The target is a co-chaperone DjlA N-terminal domain-containing protein from Winogradskyella.

Target sequence: MNSDTHLEFYRRLGHLFYAIAATDNGIKDEEFKILETLVYKDWLSENEDAKSILETFKHLQANEAEDSNTYFQHFVDFKRAHYALFNKTINSKILNTATAITTSFSGQNKSELILLAKLDIELKK

Starting nanobody, numbered sequentially along the chain: QLQLVESGGGLVQAGGSMRLSCAASRNSDILIIGWHRQAPGKQRELVAKIVDEVKTYADSVKGRFTISRDNTKNTVYLQMNSLKVEDTAVYYCAAILRGSIPGYWGQGTQVTVSS

Co-folded model of the target and the binder:
């Protein structure tokens, strides 16, 4: 496995989670705290390169990047170019992490729900 | 598949306290669990949630409400202190299971805060 591709995988996850968290009204400190907790528990335990998820997220946040659709598409493009990296176990973790960082799980944020639905469909291909 | 049953609501005077309970039919596979409320004529709003072990609160209740979880009883609590008339609402327990996007909701319990 190419180490550059593994680092890019985690950077593209950072793009995805940023896109989910930044949908509409910006990113709350609580969303980053949740992401940080899950990355340490579920991602860093398997590979130290997963710290790039958090580094990329913070980088995007610091530059006030708010085009959720662009960063969501960056993830989709990477997934389609590296299909073999995305098995059922990985896809489930991605969906769980993305869902956990939504600002509302009640359905009040339509943009977040649309993006989560798009992600779910993409990961099932 | 997951059942959530709220209890503990009722009438309380402003300044008082009340504890809501949400009994879950199981504890495994819960990704998110928490409380929403809906006041008359308003949309449901998040009050508090637990994601893994991270607790978050709406700004309007920070410092007054505490969410907690007892895994031995599969129960989540909302301790509400310093209650205000504006806290009057139907309070709903809600949860999301791992691998599932549609959430599960309880039936709701009415909390009425009188002046």
């Amino acid at each position: 496995m190419n180490s550059d591709t593994h680092l890019e995988f985690y950077r593209r996850l950072g793009h995805l989670f940023y896109a989910i968290a930044a949908t509409d009204n910006g990113i709350k400190d609580e969303e980053f705290k949740i992401l940080e907790t899950l990355v340490y528990k579920d991602w860093l335990s398997e590979n130290e390169d997963a710290k790039s998820i958090l580094e990329t997220f913070k980088h995007l946040q610091a530059n006030e990047a708010e085009d959720s659709n662009t960063y969501f598409q960056h993830f989709v493009d990477f997934k389609r170019a590296h299909y073999a990296l995305f098995n059922k176990t990985i896809n489930s973790k991605i969906l769980n992490t993305a869902t956990a960082i939504t600002t509302s799980f009640s359905g009040q944020n339509k943009s977040e729900l649309i993006l989560l639905a798009k992600l779910d469909i993409e990961l099932k291909k | 598949q997951l059942q959530l049953v709220e209890s503990g609501g009722g009438l309380v005077q402003a300044g008082g306290s009340m504890r809501l309970s949400c009994a879950a039919s199981r504890n495994s596979d819960i990704l998110i669990i928490g409380w929403h409320r809906q006041a008359p004529g308003k949309q449901r709003e998040l009050v508090a949630k637990i994601v893994d072990e991270v607790k978050t609160y709406a700004d309007s209740v920070k410092g007054r409400f505490t969410i907690s979880r007892d895994n031995t009883k599969n129960t989540v609590y909302l301790q509400m202190n310093s209650l205000k008339v504006e806290d009057t609402a139907v309070y709903y327990c809600a949860a999301i299971l791992r691998g599932s996007i549609p959430g599960y909701w309880g039936q709701g319990t009415q909390v009425t805060v009188s002046s």

All structures and binding effects here are computed, not measured, and may be mistaken.

## Step 1

We begin with L31N/I32V/K49L/I96F in the binder. L31 rests on target N96, T99 and A100. The other three touch target F105, and K49 also hydrogen-bonds to the target's T102 backbone. If these edits go ahead, the starting design, our incumbent, is predicted to remain by far the better binder.

No reliable pose emerges, so contacts cannot tell us why.

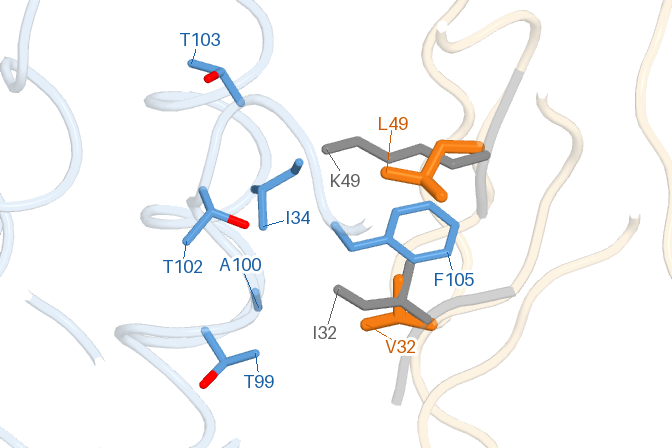
K49L and I32V are overlaid on the earlier pose near target T99, T102 and F105, with old side chains gray, new ones orange and target residues blue. Here and below, any dashes link polar atoms that lie close in one sampled model; a bond that most other predictions lack is treated as absent in the text.

## Step 2

Next is G103Q, at a CDR3 glycine with no stable target contact. Our predicted annotation: affinity-enhancing.

The glutamine lies against target F105 and hydrogen-bonds to its backbone, as binder H36 now does too. That probably outweighs the lost hydrogen bonds to target T102 and Q108. We carry G103Q forward.

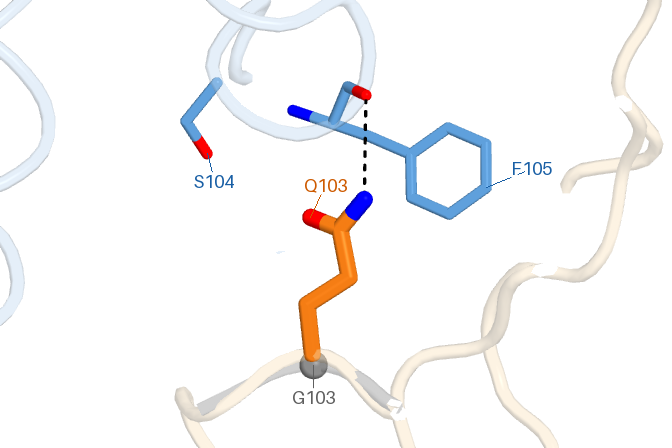
G103Q appears beside target S104 and F105.

## Step 3

Now consider V51I/D52A/V54I/Q103T. Both valines touch target I34, D52 meets target L38 and salt-bridges to K41, and Q103 holds F105. Following these edits, the modelled complex shows essentially unchanged binding, so the incumbent stays.

Both isoleucines still reach I34, alanine keeps L38, and threonine keeps F105 without the hydrogen bond. In this combination, that bond and the salt bridge seem dispensable.

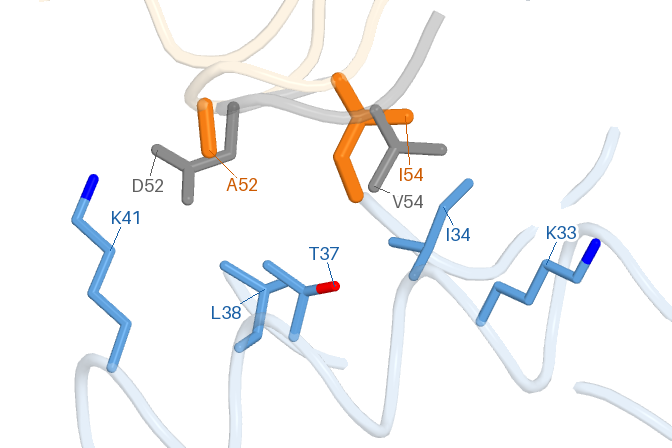
V54I and D52A are shown with target I34, T37, L38 and K41.

## Step 4

In D52I/A94D/I101V/Q103L, we replace the partner of target K41, two residues touching target F105, and I101, which reaches target L95, L116 and D120. As a result, much predicted affinity is lost.

The salt bridge disappears, the shorter V101 finds no lasting contact, and D94 puts a charge against F105. Burying that charge could be costly, though no edit is isolated.

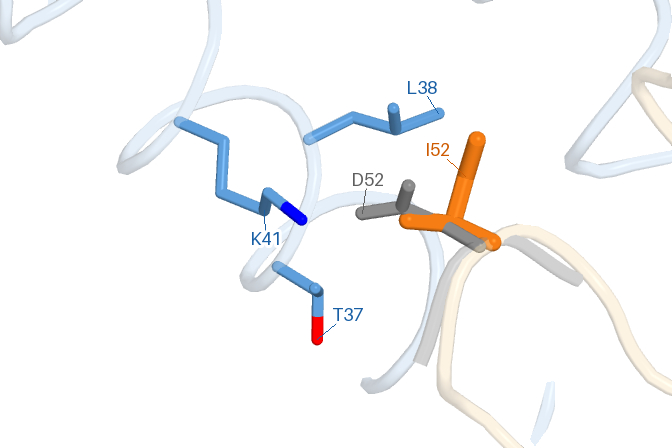
D52I is shown with target T37, L38 and K41.

## Step 5

Take S28D/D52A/V54L/R98Y. S28 has no steady partner, D52 and V54 line the target helix from K33 to K41, and R98 touches target N96. My prediction is that this set weakens binding.

Y98 keeps N96, but A52 only grazes the helix. The binder shifts, its L31 leaving target T99 and A100 and its I32 leaving F105, which may explain the decline.

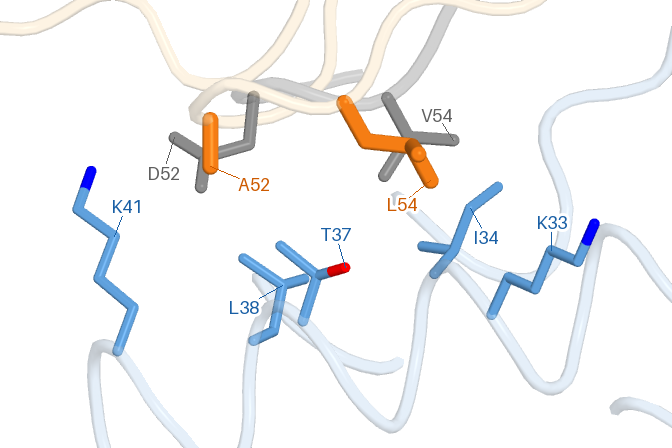
V54L and D52A appear alongside target K33, I34, L38 and K41.

## Step 6

What about L31F/T56V/A95D? L31 sits on target N96, T99 and A100, T56 touches target E30, and A95 brushes F105. If these edits go ahead, we expect the incumbent to be much the better binder.

The pose moves, F31 lands on target L38 and K41, and binder I32 and H36 let go of F105. The larger ring or the new charge might be responsible.

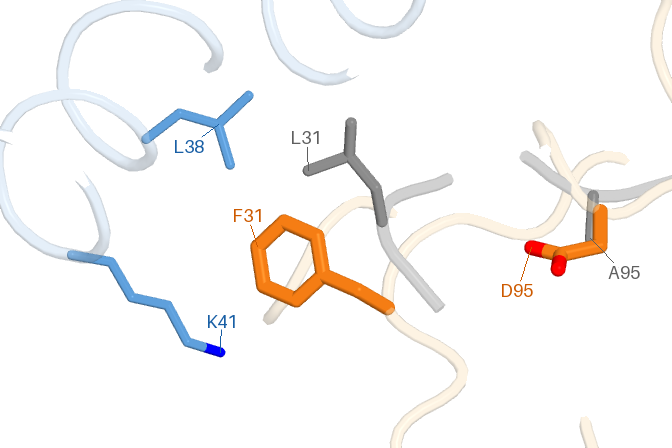
L31F and A95D appear with target L38 and K41, the old binder overlaid on the new pose.

## Step 7

We turn to K49P/D52E/G99S/S100E. K49 pairs with target E30 and touches F105, D52 pairs with K41, G99 hydrogen-bonds through its backbone to target N96, and S100 skims target L95 and T99. The computed annotation: affinity-reducing.

In a shifted pose, S99 keeps its bond, but P49 loses both partners and E52 approaches target D42. Lost packing and repulsion between the acids are plausible causes.

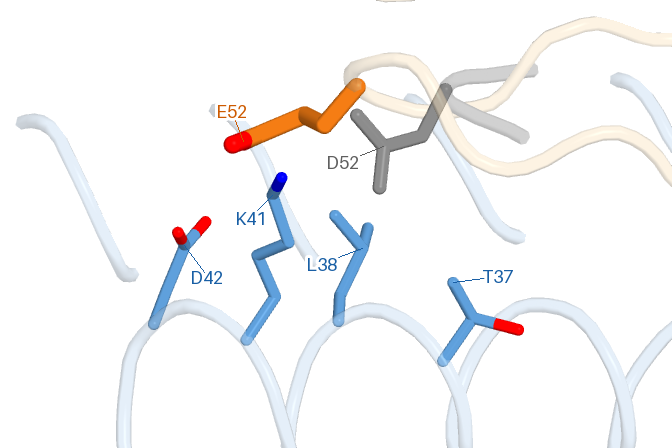
D52E is drawn with target L38, K41 and D42.

## Step 8

With V51L/A94L/S100N, we alter V51 on target I34 and A100, A94 on target F105, and the lightly engaged S100. Following these edits, the complex shows severely impaired predicted binding.

There is no dependable pose to inspect. All three side chains grow, so crowding is possible but unproven.

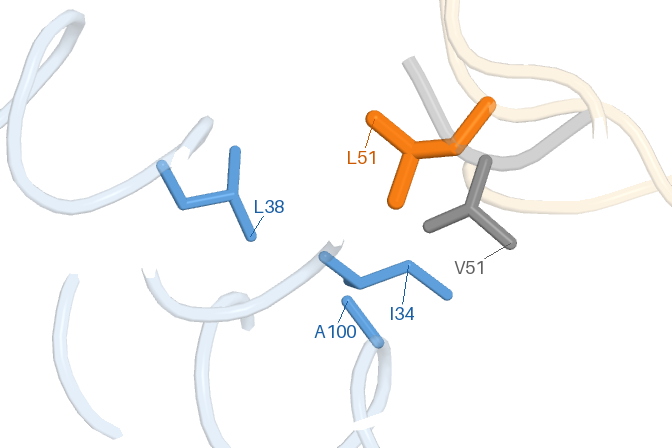
V51L is shown with target I34, L38 and A100.

## Step 9

Here is a single edit, T56F, at the threonine touching target E30. As a result, computed affinity falls sharply.

The ring reaches target E30, K33 and I34, but binder V54 loses I34 and H36 loses its hydrogen bond to F105. With these neighbours, the ring seems to displace useful contacts.

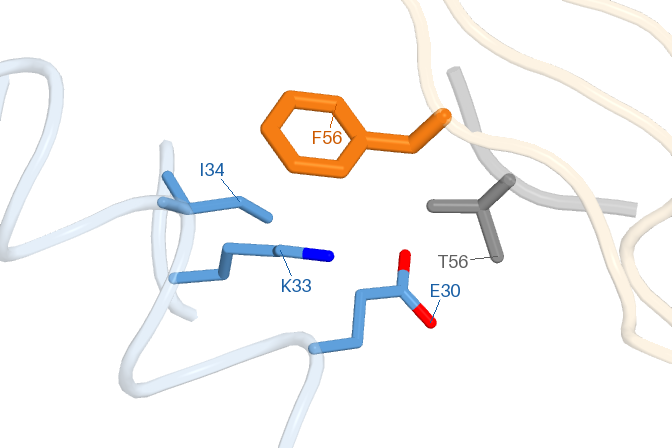
T56F appears with target E30, K33 and I34.

## Step 10

Now try V54I/R98Y/Q103G. V54 touches target K33, I34 and T37, R98 touches N96, and Q103 holds F105. My guess, as a prediction, is that binding weakens greatly.

I54 and Y98 retain most of those contacts. Glycine releases F105, however, and binder H36, L46 and K49 also lose interactions with it. Given step 2, the reversion is the likeliest cause.

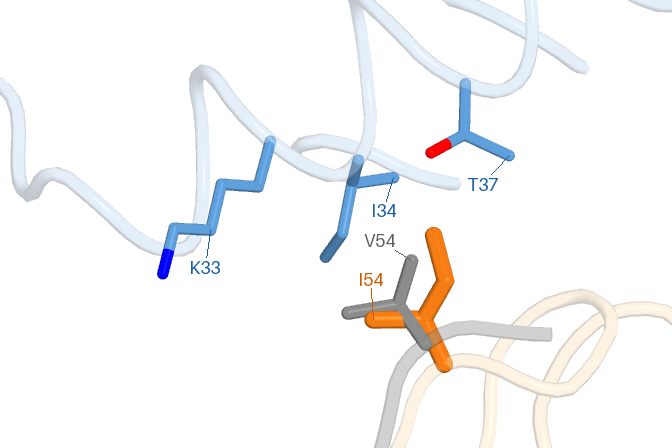
V54I is drawn beside target K33, I34 and T37.

## Step 11

D52A/V54L/T56F combines familiar CDR2 edits. D52 meets target L38 and K41, V54 meets K33, I34 and T37, and T56 meets E30. If these edits go ahead, the incumbent is predicted to be outperformed.

A52 rests on L38, L54 and F56 share I34, and binder E53 takes over the K41 salt bridge. T56F fares badly alone, so its new neighbours apparently help accommodate the ring. We keep all three.

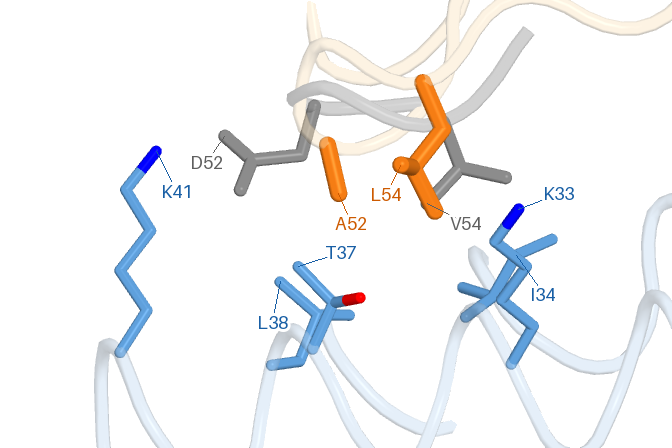
V54L and D52A are shown against target K33, I34, L38 and K41.

## Step 12

Consider I33V/E53D/K55I. Binder I33 grazes target F105, E53 pairs with K41, and K55 has no regular partner. The predicted annotation: affinity-neutral.

The shorter acid preserves the salt bridge, while the other two positions stay peripheral, probably explaining the tie. The incumbent stays.

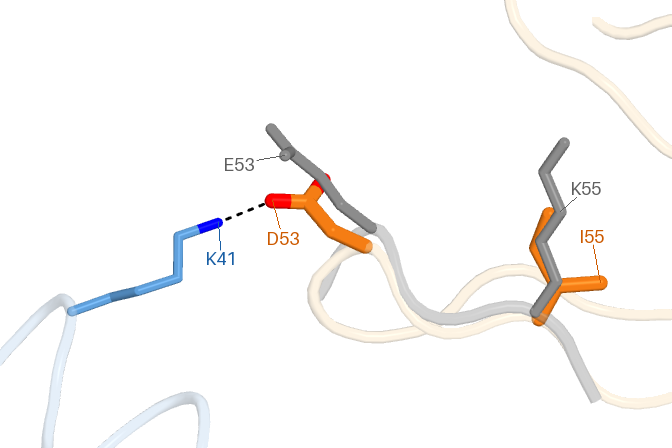
E53D and K55I appear with target K41.

## Step 13

Next comes I32H/L54F/I101M. I32 touches target F105, L54 touches K33 and I34, and I101 reaches L95, L116 and D120. Following these edits, the modelled complex shows greatly impaired binding.

The binder cannot be placed with confidence. These sites may prefer branched aliphatic side chains, but we cannot separate the effects.

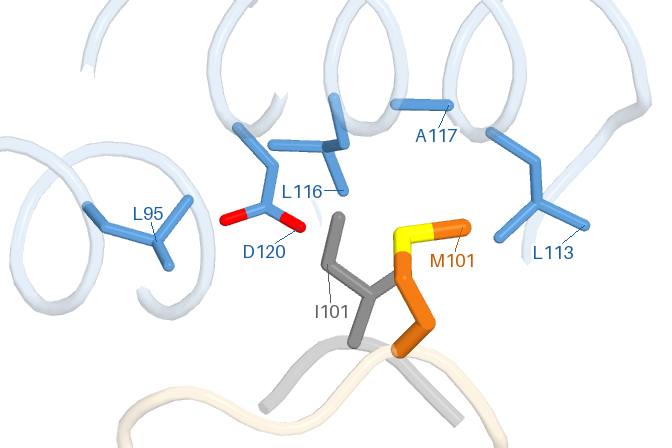
I101M is overlaid on the earlier pose near target L95, L116 and D120.

## Step 14

In F56I/R98Y/Q103G, F56 starts on target E30 and I34, R98 on N96, and Q103 on F105. As a result of these edits, a great deal of predicted affinity is lost.

I56 and Y98 keep the same partners. Although G103 forms a backbone hydrogen bond with F105, binder H36 loses its own and L46 loses contact, again suggesting that a side chain at 103 supports this cluster.

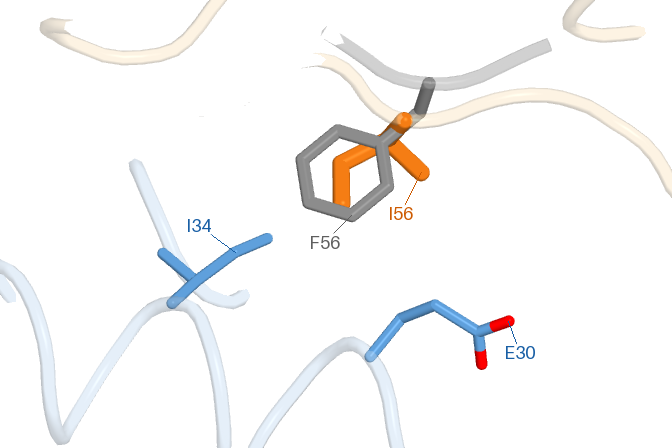
F56I is shown beside target E30 and I34.

## Step 15

Now take L31S/K49M/V51W/A52V. L31 touches target N96 and T99, K49 engages E30 and F105, V51 meets I34 and A100, and A52 meets L38. I expect this set to weaken binding substantially.

No trustworthy pose results. Tryptophan may be too bulky and methionine cannot form a salt bridge, but the cause remains uncertain.

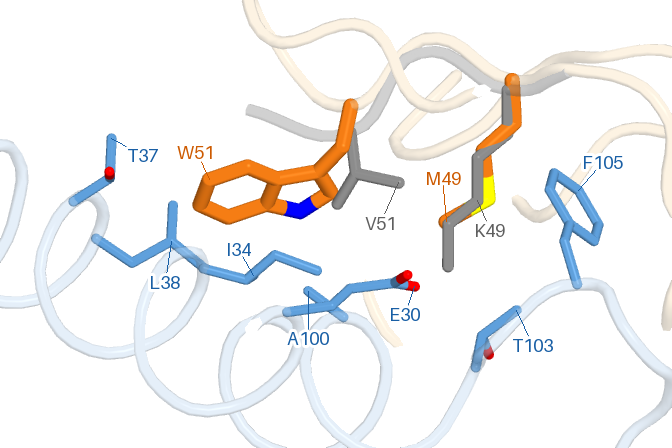
V51W and K49M are overlaid on the earlier pose near target E30, I34, A100 and F105.

## Step 16

We come to I33V/E53D/S100G/P102F. E53 pairs with target K41, I33 and S100 only brush the target, and P102 has no stable contact. If these edits go ahead, the incumbent is expected to be outperformed.

D53 keeps the salt bridge, and the other edited residues remain peripheral. Elsewhere, L31 regains target A100, I101 trades target D120 for A117, and Q103 recovers its hydrogen bond to F105. Since I33V/E53D belongs to a neutral set in step 12, S100G/P102F may help by reshaping CDR3. We keep all four.

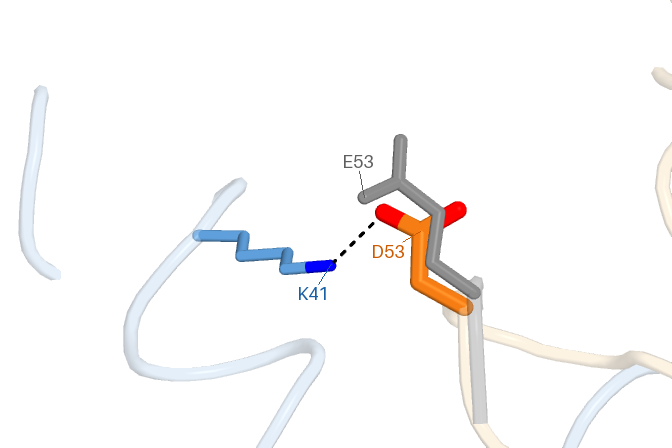
E53D is drawn with target K41.

## What this target wants

The best design carries I33V/D52A/E53D/V54L/T56F/S100G/P102F/G103Q and is predicted to bind far better than the start.

Its sequence: QLQLVESGGGLVQAGGSMRLSCAASRNSDILIVGWHRQAPGKQRELVAKIVADLKFYADSVKGRFTISRDNTKNTVYLQMNSLKVEDTAVYYCAAILRGGIFQYWGQGTQVTVSS

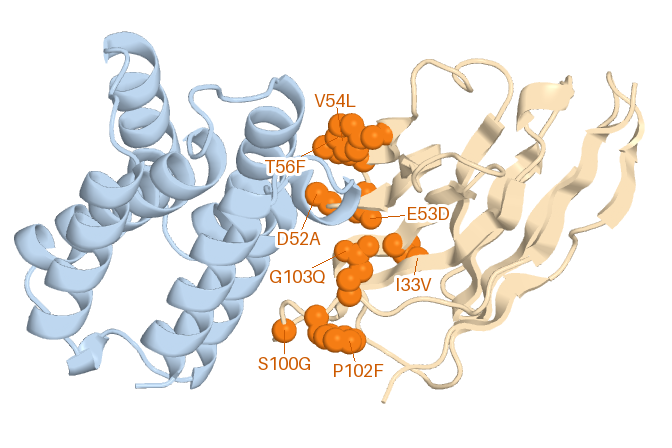
The final complex shows the target in pale blue and the binder in pale orange, with side chains changed from the start as orange spheres.

The predictions favor enclosing target F105 with binder I32, H36, L46, K49, A94, I96 and Q103. Nonpolar surfaces suit its ring, while H36 and Q103 hydrogen-bond to its backbone. Glutamine at 103 is the only gain isolated by a single edit.

Along the target helix bearing I34, they favor V51, a small A52, L54 and F56 together, flanked by a positive residue at binder 49 for target E30 and an acid at 53 for target K41. Hydrophobic L31 covers target T99 and A100, I101 covers L95 and L116, and the binder's G99 backbone bonds to target N96.

They disfavor returning to glycine at 103 or adding F56 without its neighbouring edits. Less certainly, because the edits come in groups, they argue against acids at 94 or 95, leucine or tryptophan at 51, and replacing L31, I32, K49 or I101.